# Side-chain choices in an antibody against a helix-turn-helix protein

The target was a helix-turn-helix domain-containing protein from Methylobacterium, possibly just one domain of it. Its site combined helical surfaces with a flanking loop and an arginine-rich C-terminal tail.

Target sequence: MNPRPAPLLNTVAATQSRLGLGRTKVLALVKAQDLEAVKVGRRTLVTEASIERLVDRLPRVGAATTRISK

Starting antibody Fv: VH: QVQLVQSGGGVVQPRRSLRLSCAASGFTFSDDEMHWVRQAPGKGLEWVAVIGRSGSYKYYADSVKGRFTVSRDNSKNTLYLQMNSLRAEDTSVYYCARAAYVELEGISFPQALETWGQGTLVTVSS VL: QPVLTQPPSASGSPGQRVTISCSGSSSNIGGNYMNWYQQLPGTAPKLLIYSNNKRPSGVPDRFSGSKSGTSASLAISGLQSEDEAVYYCAALENRNSGDVVFGGGTKLTVL

Backbone model:
């Protein structure tokens, strides 16, 4: 069967669970614009697309990713 | 030796298509995010597109969205730009570039365009 | 349109110090780190400065960058004739998707 589609917007708590990160780190990622968030009322909601992009863009352990020499 | 070698440019008529190629060597191509940047004659740099290392995400400048498609073949170490519905304003030198990871507040992201191809001229003219 | 604004030209004599400004907004410069690219005549751009003020290997220390608020600056001390080039500031418009915004470029003439 097809997996249930992910929600388009995630609460901070859902984002913590999905990324395996603490609340302080998730909020720091939002503040740094490493995650994209919107306000709905007083709630901060993280876009599903930005979660997926973050995971894809983070360096892999043991990969030969390019870094600037210095 | 890290290199990006480009090919596929030329003179084409408006509303036609052209595909650019960018062949990579000297690094693990499949680990790196790739970009296209263009420069109209006598003008500045304009970012065109980005593609993630697996091809899982792609983003485009508004000026080319819906007409251009970036793609990659990691088995051939090659980046592509398919340009459809070409217009005179698409006349430019097109560069491919490899993003390097840069640490930013404790997190490393690809963000600096460290390695550039030699550029390929595309001229859209009747 | 969200454009990084640079003066179109700058000049200096050999040995002098020149600065090139780059103005943006809170969405690009204010929230992101700045890069600078050097484009010598007839060549591809080259990464000159990354992360506001860091130099890749092979870039002399007479090149320096700084950022304050929504503005960035490239300084070139001990100006040499080979520094004659076009200089572009750049920032991520969106750190998450990797969208890059370039300034219009500053043509530096060495007198």
């Amino acid at each position: 069967m097809n997996p249930r589609p992910a929600p388009l917007l995630n609460t901070v708590a859902a984002t913590q669970s999905r990324l395996g990160l603490g609340r302080t780190k998730v909020l720091a990622l939002v503040k740094a614009q490493d995650l994209e968030a919107v306000k709905v009322g007083r709630r901060t909601l993280v876009t599903e697309a930005s979660i997926e992009r973050l995971v894809d863009r983070l360096p892999r352990v043991g990969a030969a990713t390019t870094r600037i020499s210095k | 030796q890290v290199q990006l070698v480009q090919s596929g440019g030329g003179v084409v008529q408006p509303r036609r298509s052209l595909r650019l190629s960018c062949a990579a060597s000297g690094f693990t191509f499949s680990d790196d995010e790739m970009h296209w940047v263009r420069q109209a004659p006598g003008k500045g740099l304009e970012w065109v597109a980005v593609i993630g290392r697996s091809g899982s995400y792609k983003y485009y400048a508004d000026s080319v969205k819906g007409r251009f498609t970036v793609s990659r073949d990691n088995s051939k170490n090659t980046l592509y730009l398919q340009m459809n519905s070409l217009r005179a304003e698409d006349t430019s030198v097109y560069y491919c570039a490899r993003a390097a990871y840069v640490e930013l507040e404790g997190i490393s992201f690809p963000q600096a365009l460290e390695t550039w191809g030699q550029g390929t001229l595309v001229t859209v003219s009747s | 349109q969200p454009v990084l604004t640079q003066p179109p030209s700058a000049s200096g004599s050999p040995g002098q110090r020149v600065t090139i400004s780059c103005s943006g907004s809170s969405s690009n410069i204010g929230g992101n780190y700045m890069n600078w690219y050097q484009q010598l005549p007839g060549t591809a751009p080259k990464l000159l400065i990354y992360s506001n003020n860091k130099r890749p290997s092979g870039v002399p220390d007479r090149f320096s960058g700084s950022k304050s608020g929504t503005s960035a600056s490239l300084a070139i001390s001990g100006l040499q004739s080979e520094d004659e080039a076009v200089y572009y500031c750049a920032a991520l418009e969106n750190r998450n998707s990797g969208d890059v915004v370039f300034g219009g470029g500053t043509k530096l003439t060495v007198l």

H: and L: mark the binder's heavy and light chains, each numbered sequentially; unprefixed residues belong to the target. All structures and changes in binding were computed, not measured.

## Variant 1

With H:R53Y, L:G31L, L:Y50F and L:S97Y, the binder was predicted to hold the target more firmly than the starting design. H:Tyr53 gave up a hydrogen bond to the Asp56 backbone but lay against Arg60 without arginine's positive charge, plausibly relieving repulsion. L:Leu31 reached Gln33, L:Tyr97 added a hydrogen bond to Arg53, and L:Phe50 still touched Ile68. All four substitutions were carried forward.

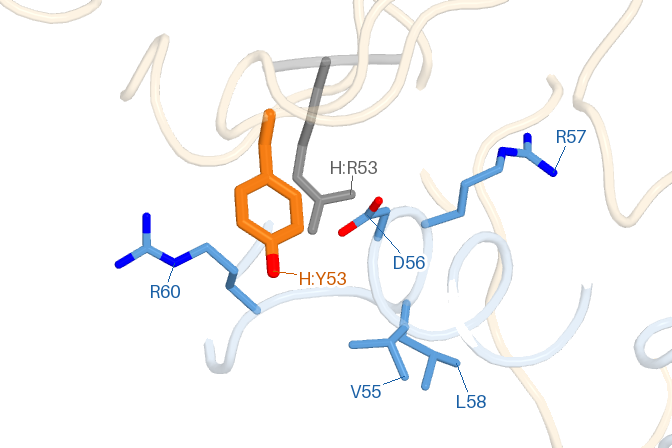
H:R53Y near Asp56 and Arg60, with the old side chain gray, the new one orange and target residues blue. Each close-up shows one of several predicted models, with close polar atoms joined by dashes; some don't hold up in repeat predictions, and the text doesn't count them.

## Variant 2

H:D31E, H:E33L, H:Y101L and L:R95N came next. Predicted verdict: a large loss. The complex could not be modelled reliably. Previously, H:Asp31, H:Glu33 and L:Arg95 had formed salt bridges with Arg60, Arg57 and Asp34, respectively, and H:Tyr101 had covered Pro59. Neutralizing H:Glu33 and L:Arg95 may have removed key anchors.

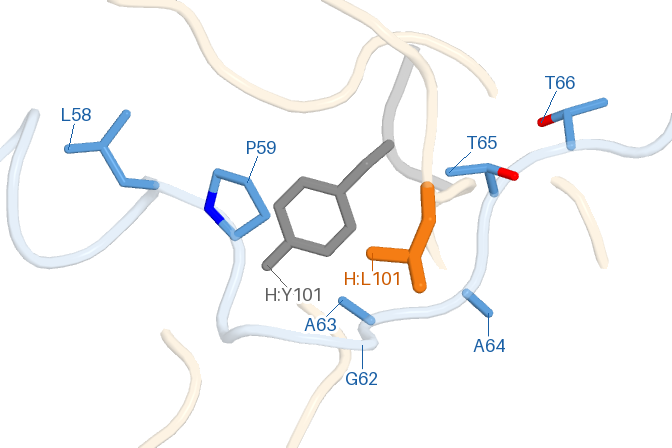
H:Y101L, overlaid on the earlier pose, near Pro59 and Thr65.

## Variant 3

The H:D32Y, H:I107L and H:Q111E variant was predicted to be neither stronger nor weaker than the best design so far. Unlike the aspartate, H:Tyr32 touched Ala63 and hydrogen-bonded to the Ala64 backbone. H:Leu107 kept Leu29 but lost Leu58, perhaps offsetting that gain, while position H:111 stayed out of contact. None was kept.

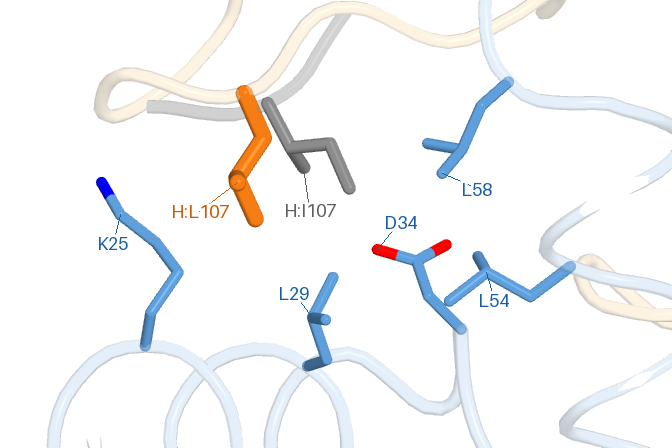
H:I107L near Leu29 and Leu58.

## Variant 4

Computationally, the binder carrying H:E33D, H:Y57R and L:N94G bound far less favorably than the best design so far. Its placement was uncertain. The shorter H:Asp33 might not reach Arg57, and H:Arg57 put positive charge where tyrosine had rested against Arg53, Asp56 and Arg57. L:Asn94 had only grazed Gln33 and Glu36.

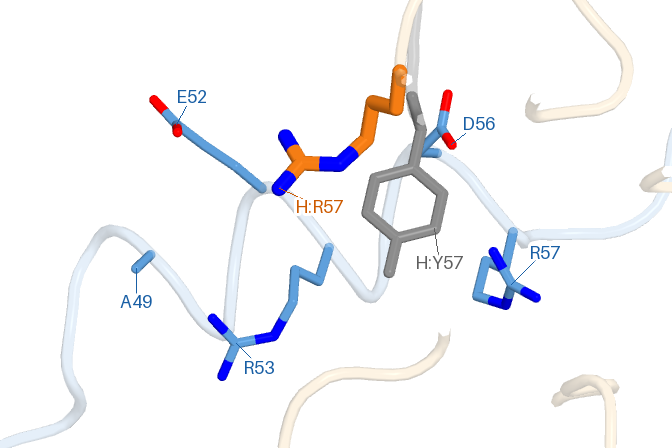
H:Y57R near Arg53, Asp56 and Arg57.

## Variant 5

With H:D32Y, H:Q111E and L:Y33R, predicted affinity was higher, and all three were retained. H:Tyr32 again engaged Ala63 and Ala64; the other two made no lasting target contact. Relative to variant 3, keeping H:Ile107 or adding L:Arg33 made the difference, but their effects could not be separated.

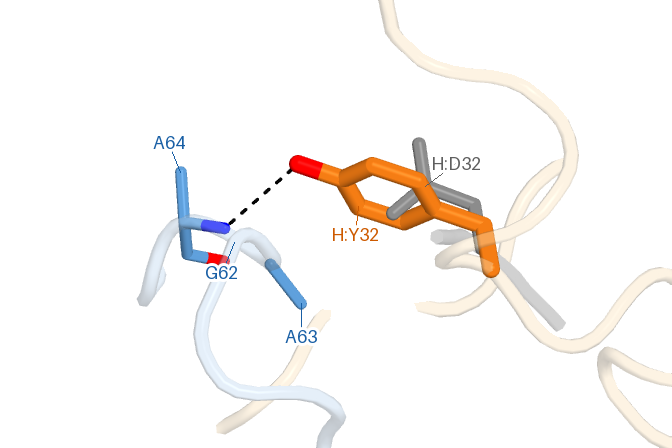
H:D32Y beside Gly62, Ala63 and Ala64.

## Variant 6

With H:K58Q, H:I107L and H:P110S, the modelled binder held the target less firmly than the best design so far, now variant 5. H:Pro110 had pressed against Arg57 and hydrogen-bonded to it through the backbone; serine scarcely reached it and may have loosened CDR-H3. The H:Asp31–Arg60 salt bridge also disappeared. H:Leu107 added Lys25 to its Leu29 contact, and position H:58 remained uninvolved.

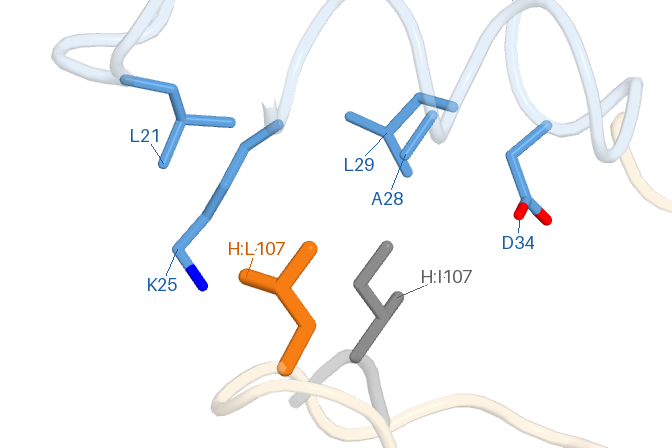
H:I107L near Lys25 and Leu29.

## Variant 7

H:D31H, H:S108A, L:N94Y and L:N96D were tested together. Computed verdict: a large loss. No dependable binding arrangement emerged. L:Asn96 had hydrogen-bonded to Arg53 and the backbones of Asp34 and Ser50; aspartate cannot donate such side-chain bonds and would bring negative charge near Asp34 and Glu36. Histidine also removed the acid that paired with Arg60.

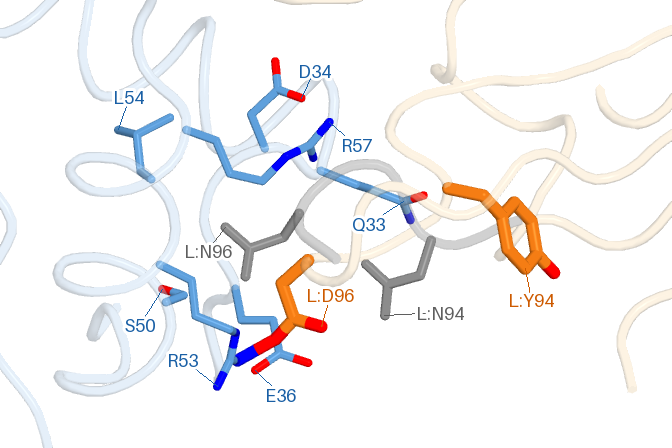
L:N96D and L:N94Y near Asp34, Glu36, Ser50 and Arg53.

## Variant 8

The H:A100N, H:E105D and L:D99S variant was predicted to be the stronger binder and became the best design so far. The substituted residues hardly met the target, with only H:Asp105 brushing Lys25. The benefit may have been indirect, through CDR-H3: H:Tyr101 gained contact with Thr65, H:Val102 met Ile68, and H:Glu103 paired backbones with Thr66.

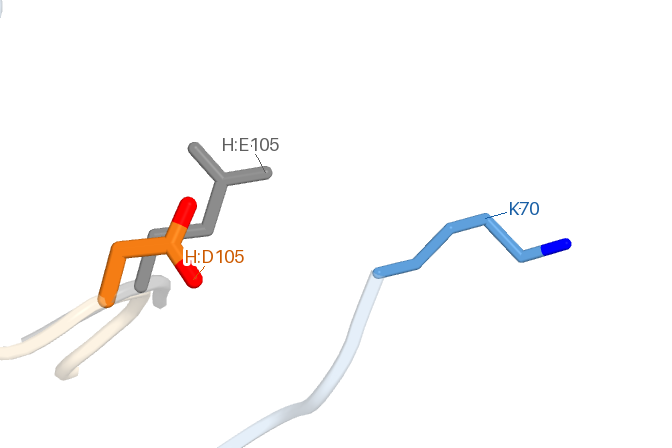
H:E105D with target Lys70.

## Variant 9

Computationally, the binder carrying H:S30A, H:Y32D and H:Y101N bound much less favorably. Restoring H:Asp32 erased the contacts with Ala63 and Ala64. H:Asn101 also lost Ala63, though it kept Pro59, Thr65 and Thr66 and hydrogen-bonded to the Ala64 backbone. Small polar groups apparently could not replace aromatic rings along this tail. Position H:30 remained peripheral.

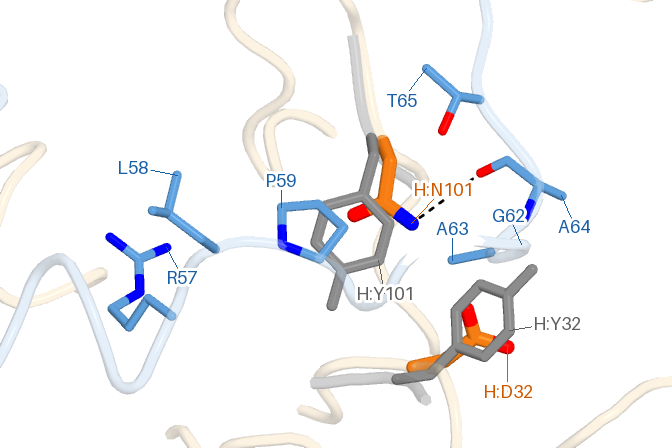
H:Y101N and H:Y32D near Pro59, Ala63, Ala64 and Thr65.

## Variant 10

With H:E33N, H:Y53R, L:L31R and L:F50Y, expected affinity was far lower. H:Asn33 lost the salt bridge to Arg57. H:Arg53 hydrogen-bonded to the backbones of Val55, Asp56 and Leu58 but again placed like charge beside Arg60, suggesting that electrostatics outweighed those bonds. L:Arg31 still met Gln33, while position L:50 moved from Thr66 to Ile68.

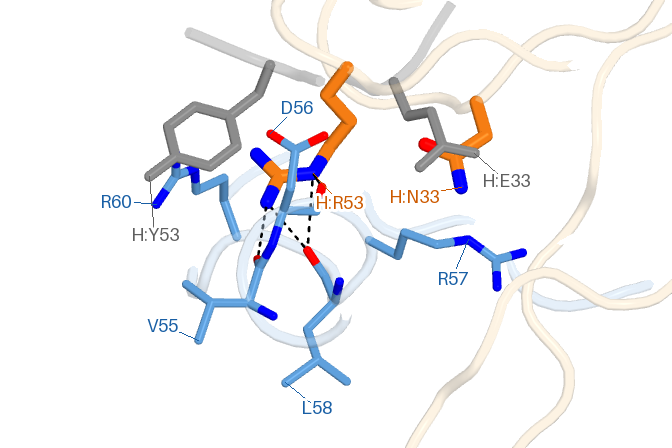
H:Y53R and H:E33N near Asp56, Arg57 and Arg60.

## Variant 11

With H:S30R, H:F109Y, L:S51K and L:L92Q, the binder was predicted to hold the target much less firmly. H:Arg30 brought positive charge close to Arg60, a likely penalty. H:Tyr109 gained a hydrogen bond to Asp34 but lost phenylalanine's contact with Arg57. L:Lys51 and H:Leu104 both lost Ile68, while position L:92 stayed marginal.

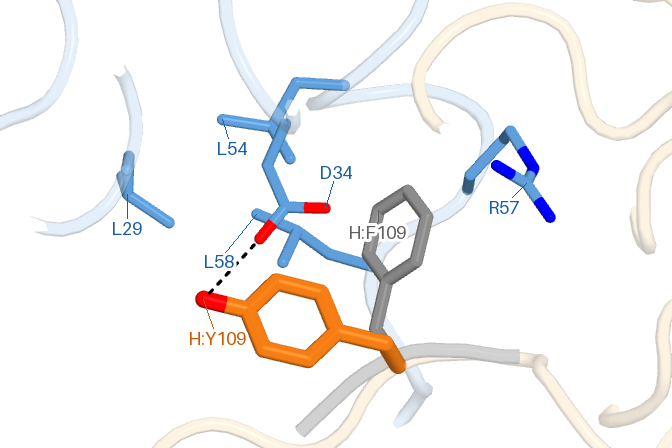
H:F109Y among Asp34, Leu54, Arg57 and Leu58.

## Variant 12

H:A112H, H:L113F and L:L92S followed. Predicted verdict: a gain, and all three were kept. None of the new side chains steadily touched the target, so direct contacts did not explain the result. They may have adjusted the CDR3 loops, since H:Phe109 gained contact with Leu58 and L:Tyr97 hydrogen-bonded to Arg53.

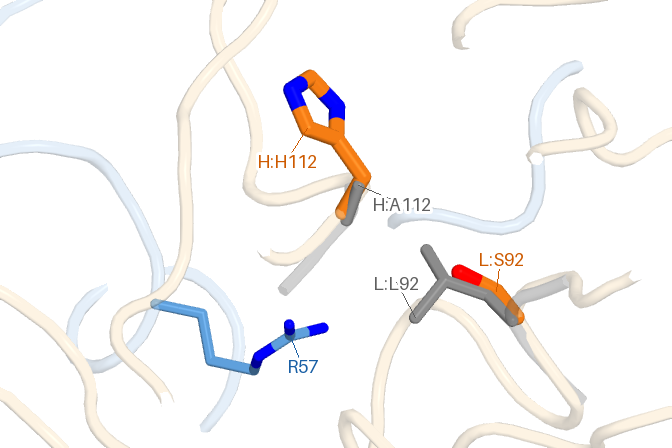
L:L92S and H:A112H with target Arg57.

## Variant 13

The H:Y32I, H:I107Y and H:P110W variant was modelled as a far weaker binder than the best design so far. H:Ile32 lost Ala63 and Ala64. H:Tyr107, perhaps too bulky, abandoned isoleucine's fit against Lys25 and Leu29. H:Trp110 touched Pro59 and hydrogen-bonded to the Arg57 backbone, but both it and H:Phe109 lost their packing with Arg57.

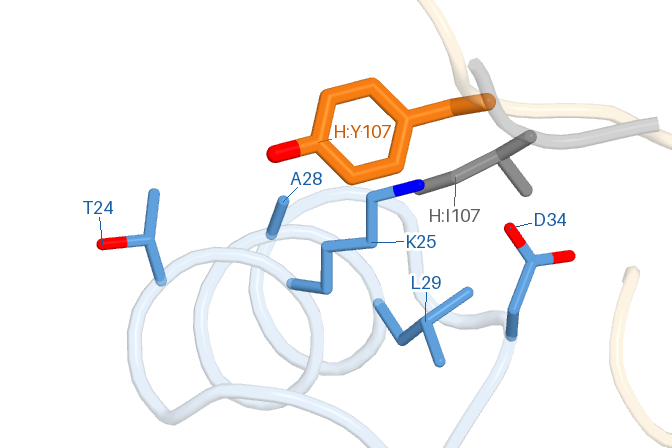
H:I107Y near Lys25, Ala28 and Leu29.

## Variant 14

Computationally, the binder carrying H:D105E, L:S51L and L:R95F bound far less favorably, and its pose shifted. L:Arg95 had paired with Asp34 and hydrogen-bonded to the Ala32 backbone. Phenylalanine could do neither and settled against Gln33 and Glu36. H:Glu105 lacked the Lys70 salt bridge that aspartate made in the best design so far, and L:Leu51 found no partner.

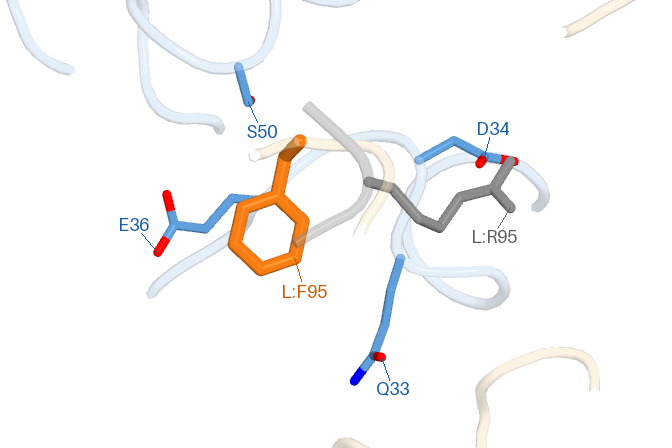
L:R95F near Gln33, Asp34 and Glu36, with the old binder overlaid on the new pose.

## Variant 15

With H:Y57R, H:Y101F and H:P110D, predicted affinity was much lower. H:Arg57 formed a salt bridge with Asp56 but faced the target's positively charged Arg57. H:Phe101 kept Pro59 and touched Arg57, yet lost Ala63, Thr65 and backbone pairing with Thr66, hinting that the hydroxyl helped position the ring. H:Asp110 lost contact altogether.

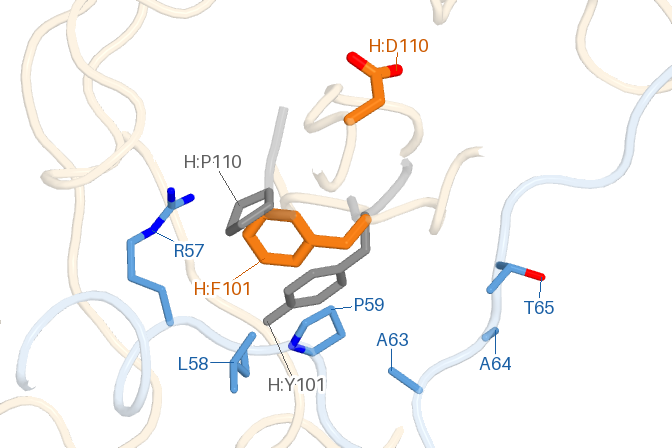
H:Y101F and H:P110D near Arg57, Pro59, Ala63 and Thr65.

## What the target wanted

The best design overall was variant 12, which accumulated the substitutions of variants 1, 5, 8 and 12. Its interface was modelled confidently, and its predicted binding far exceeded the start's.

Final sequence: VH: QVQLVQSGGGVVQPRRSLRLSCAASGFTFSDYEMHWVRQAPGKGLEWVAVIGYSGSYKYYADSVKGRFTVSRDNSKNTLYLQMNSLRAEDTSVYYCARANYVELDGISFPEHFETWGQGTLVTVSS VL: QPVLTQPPSASGSPGQRVTISCSGSSSNIGLNRMNWYQQLPGTAPKLLIFSNNKRPSGVPDRFSGSKSGTSASLAISGLQSEDEAVYYCAASENRNYGSVVFGGGTKLTVL

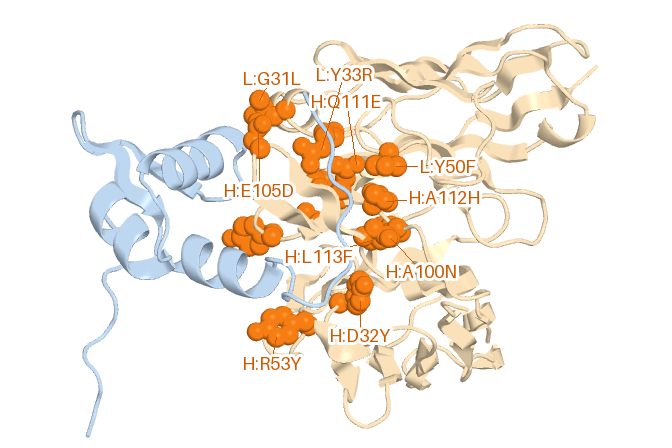
The final complex, with the target pale blue, the binder pale orange and side chains changed from the start as orange spheres.

Because substitutions came in groups, preferences at single positions remained inferences. The predictions favored complementary charges: H:Asp31 for Arg60, H:Glu33 for Arg57, H:Asp105 for Lys70 and L:Arg95 for Asp34. They favored tyrosines at H:53, H:57 and L:97 against the target's arginines, and at H:32 and H:101 along its tail. Nonpolar H:Ile107, H:Phe109 and H:Pro110 covered Leu29, Leu54, Leu58 and Arg57, while the neutral amide of L:Asn96 bonded to the target's backbone.

The predictions argued against arginine at H:30, H:53 or H:57, against shortening or neutralizing H:Glu33, and against trading a salt bridge or well-seated ring for extra hydrogen bonds.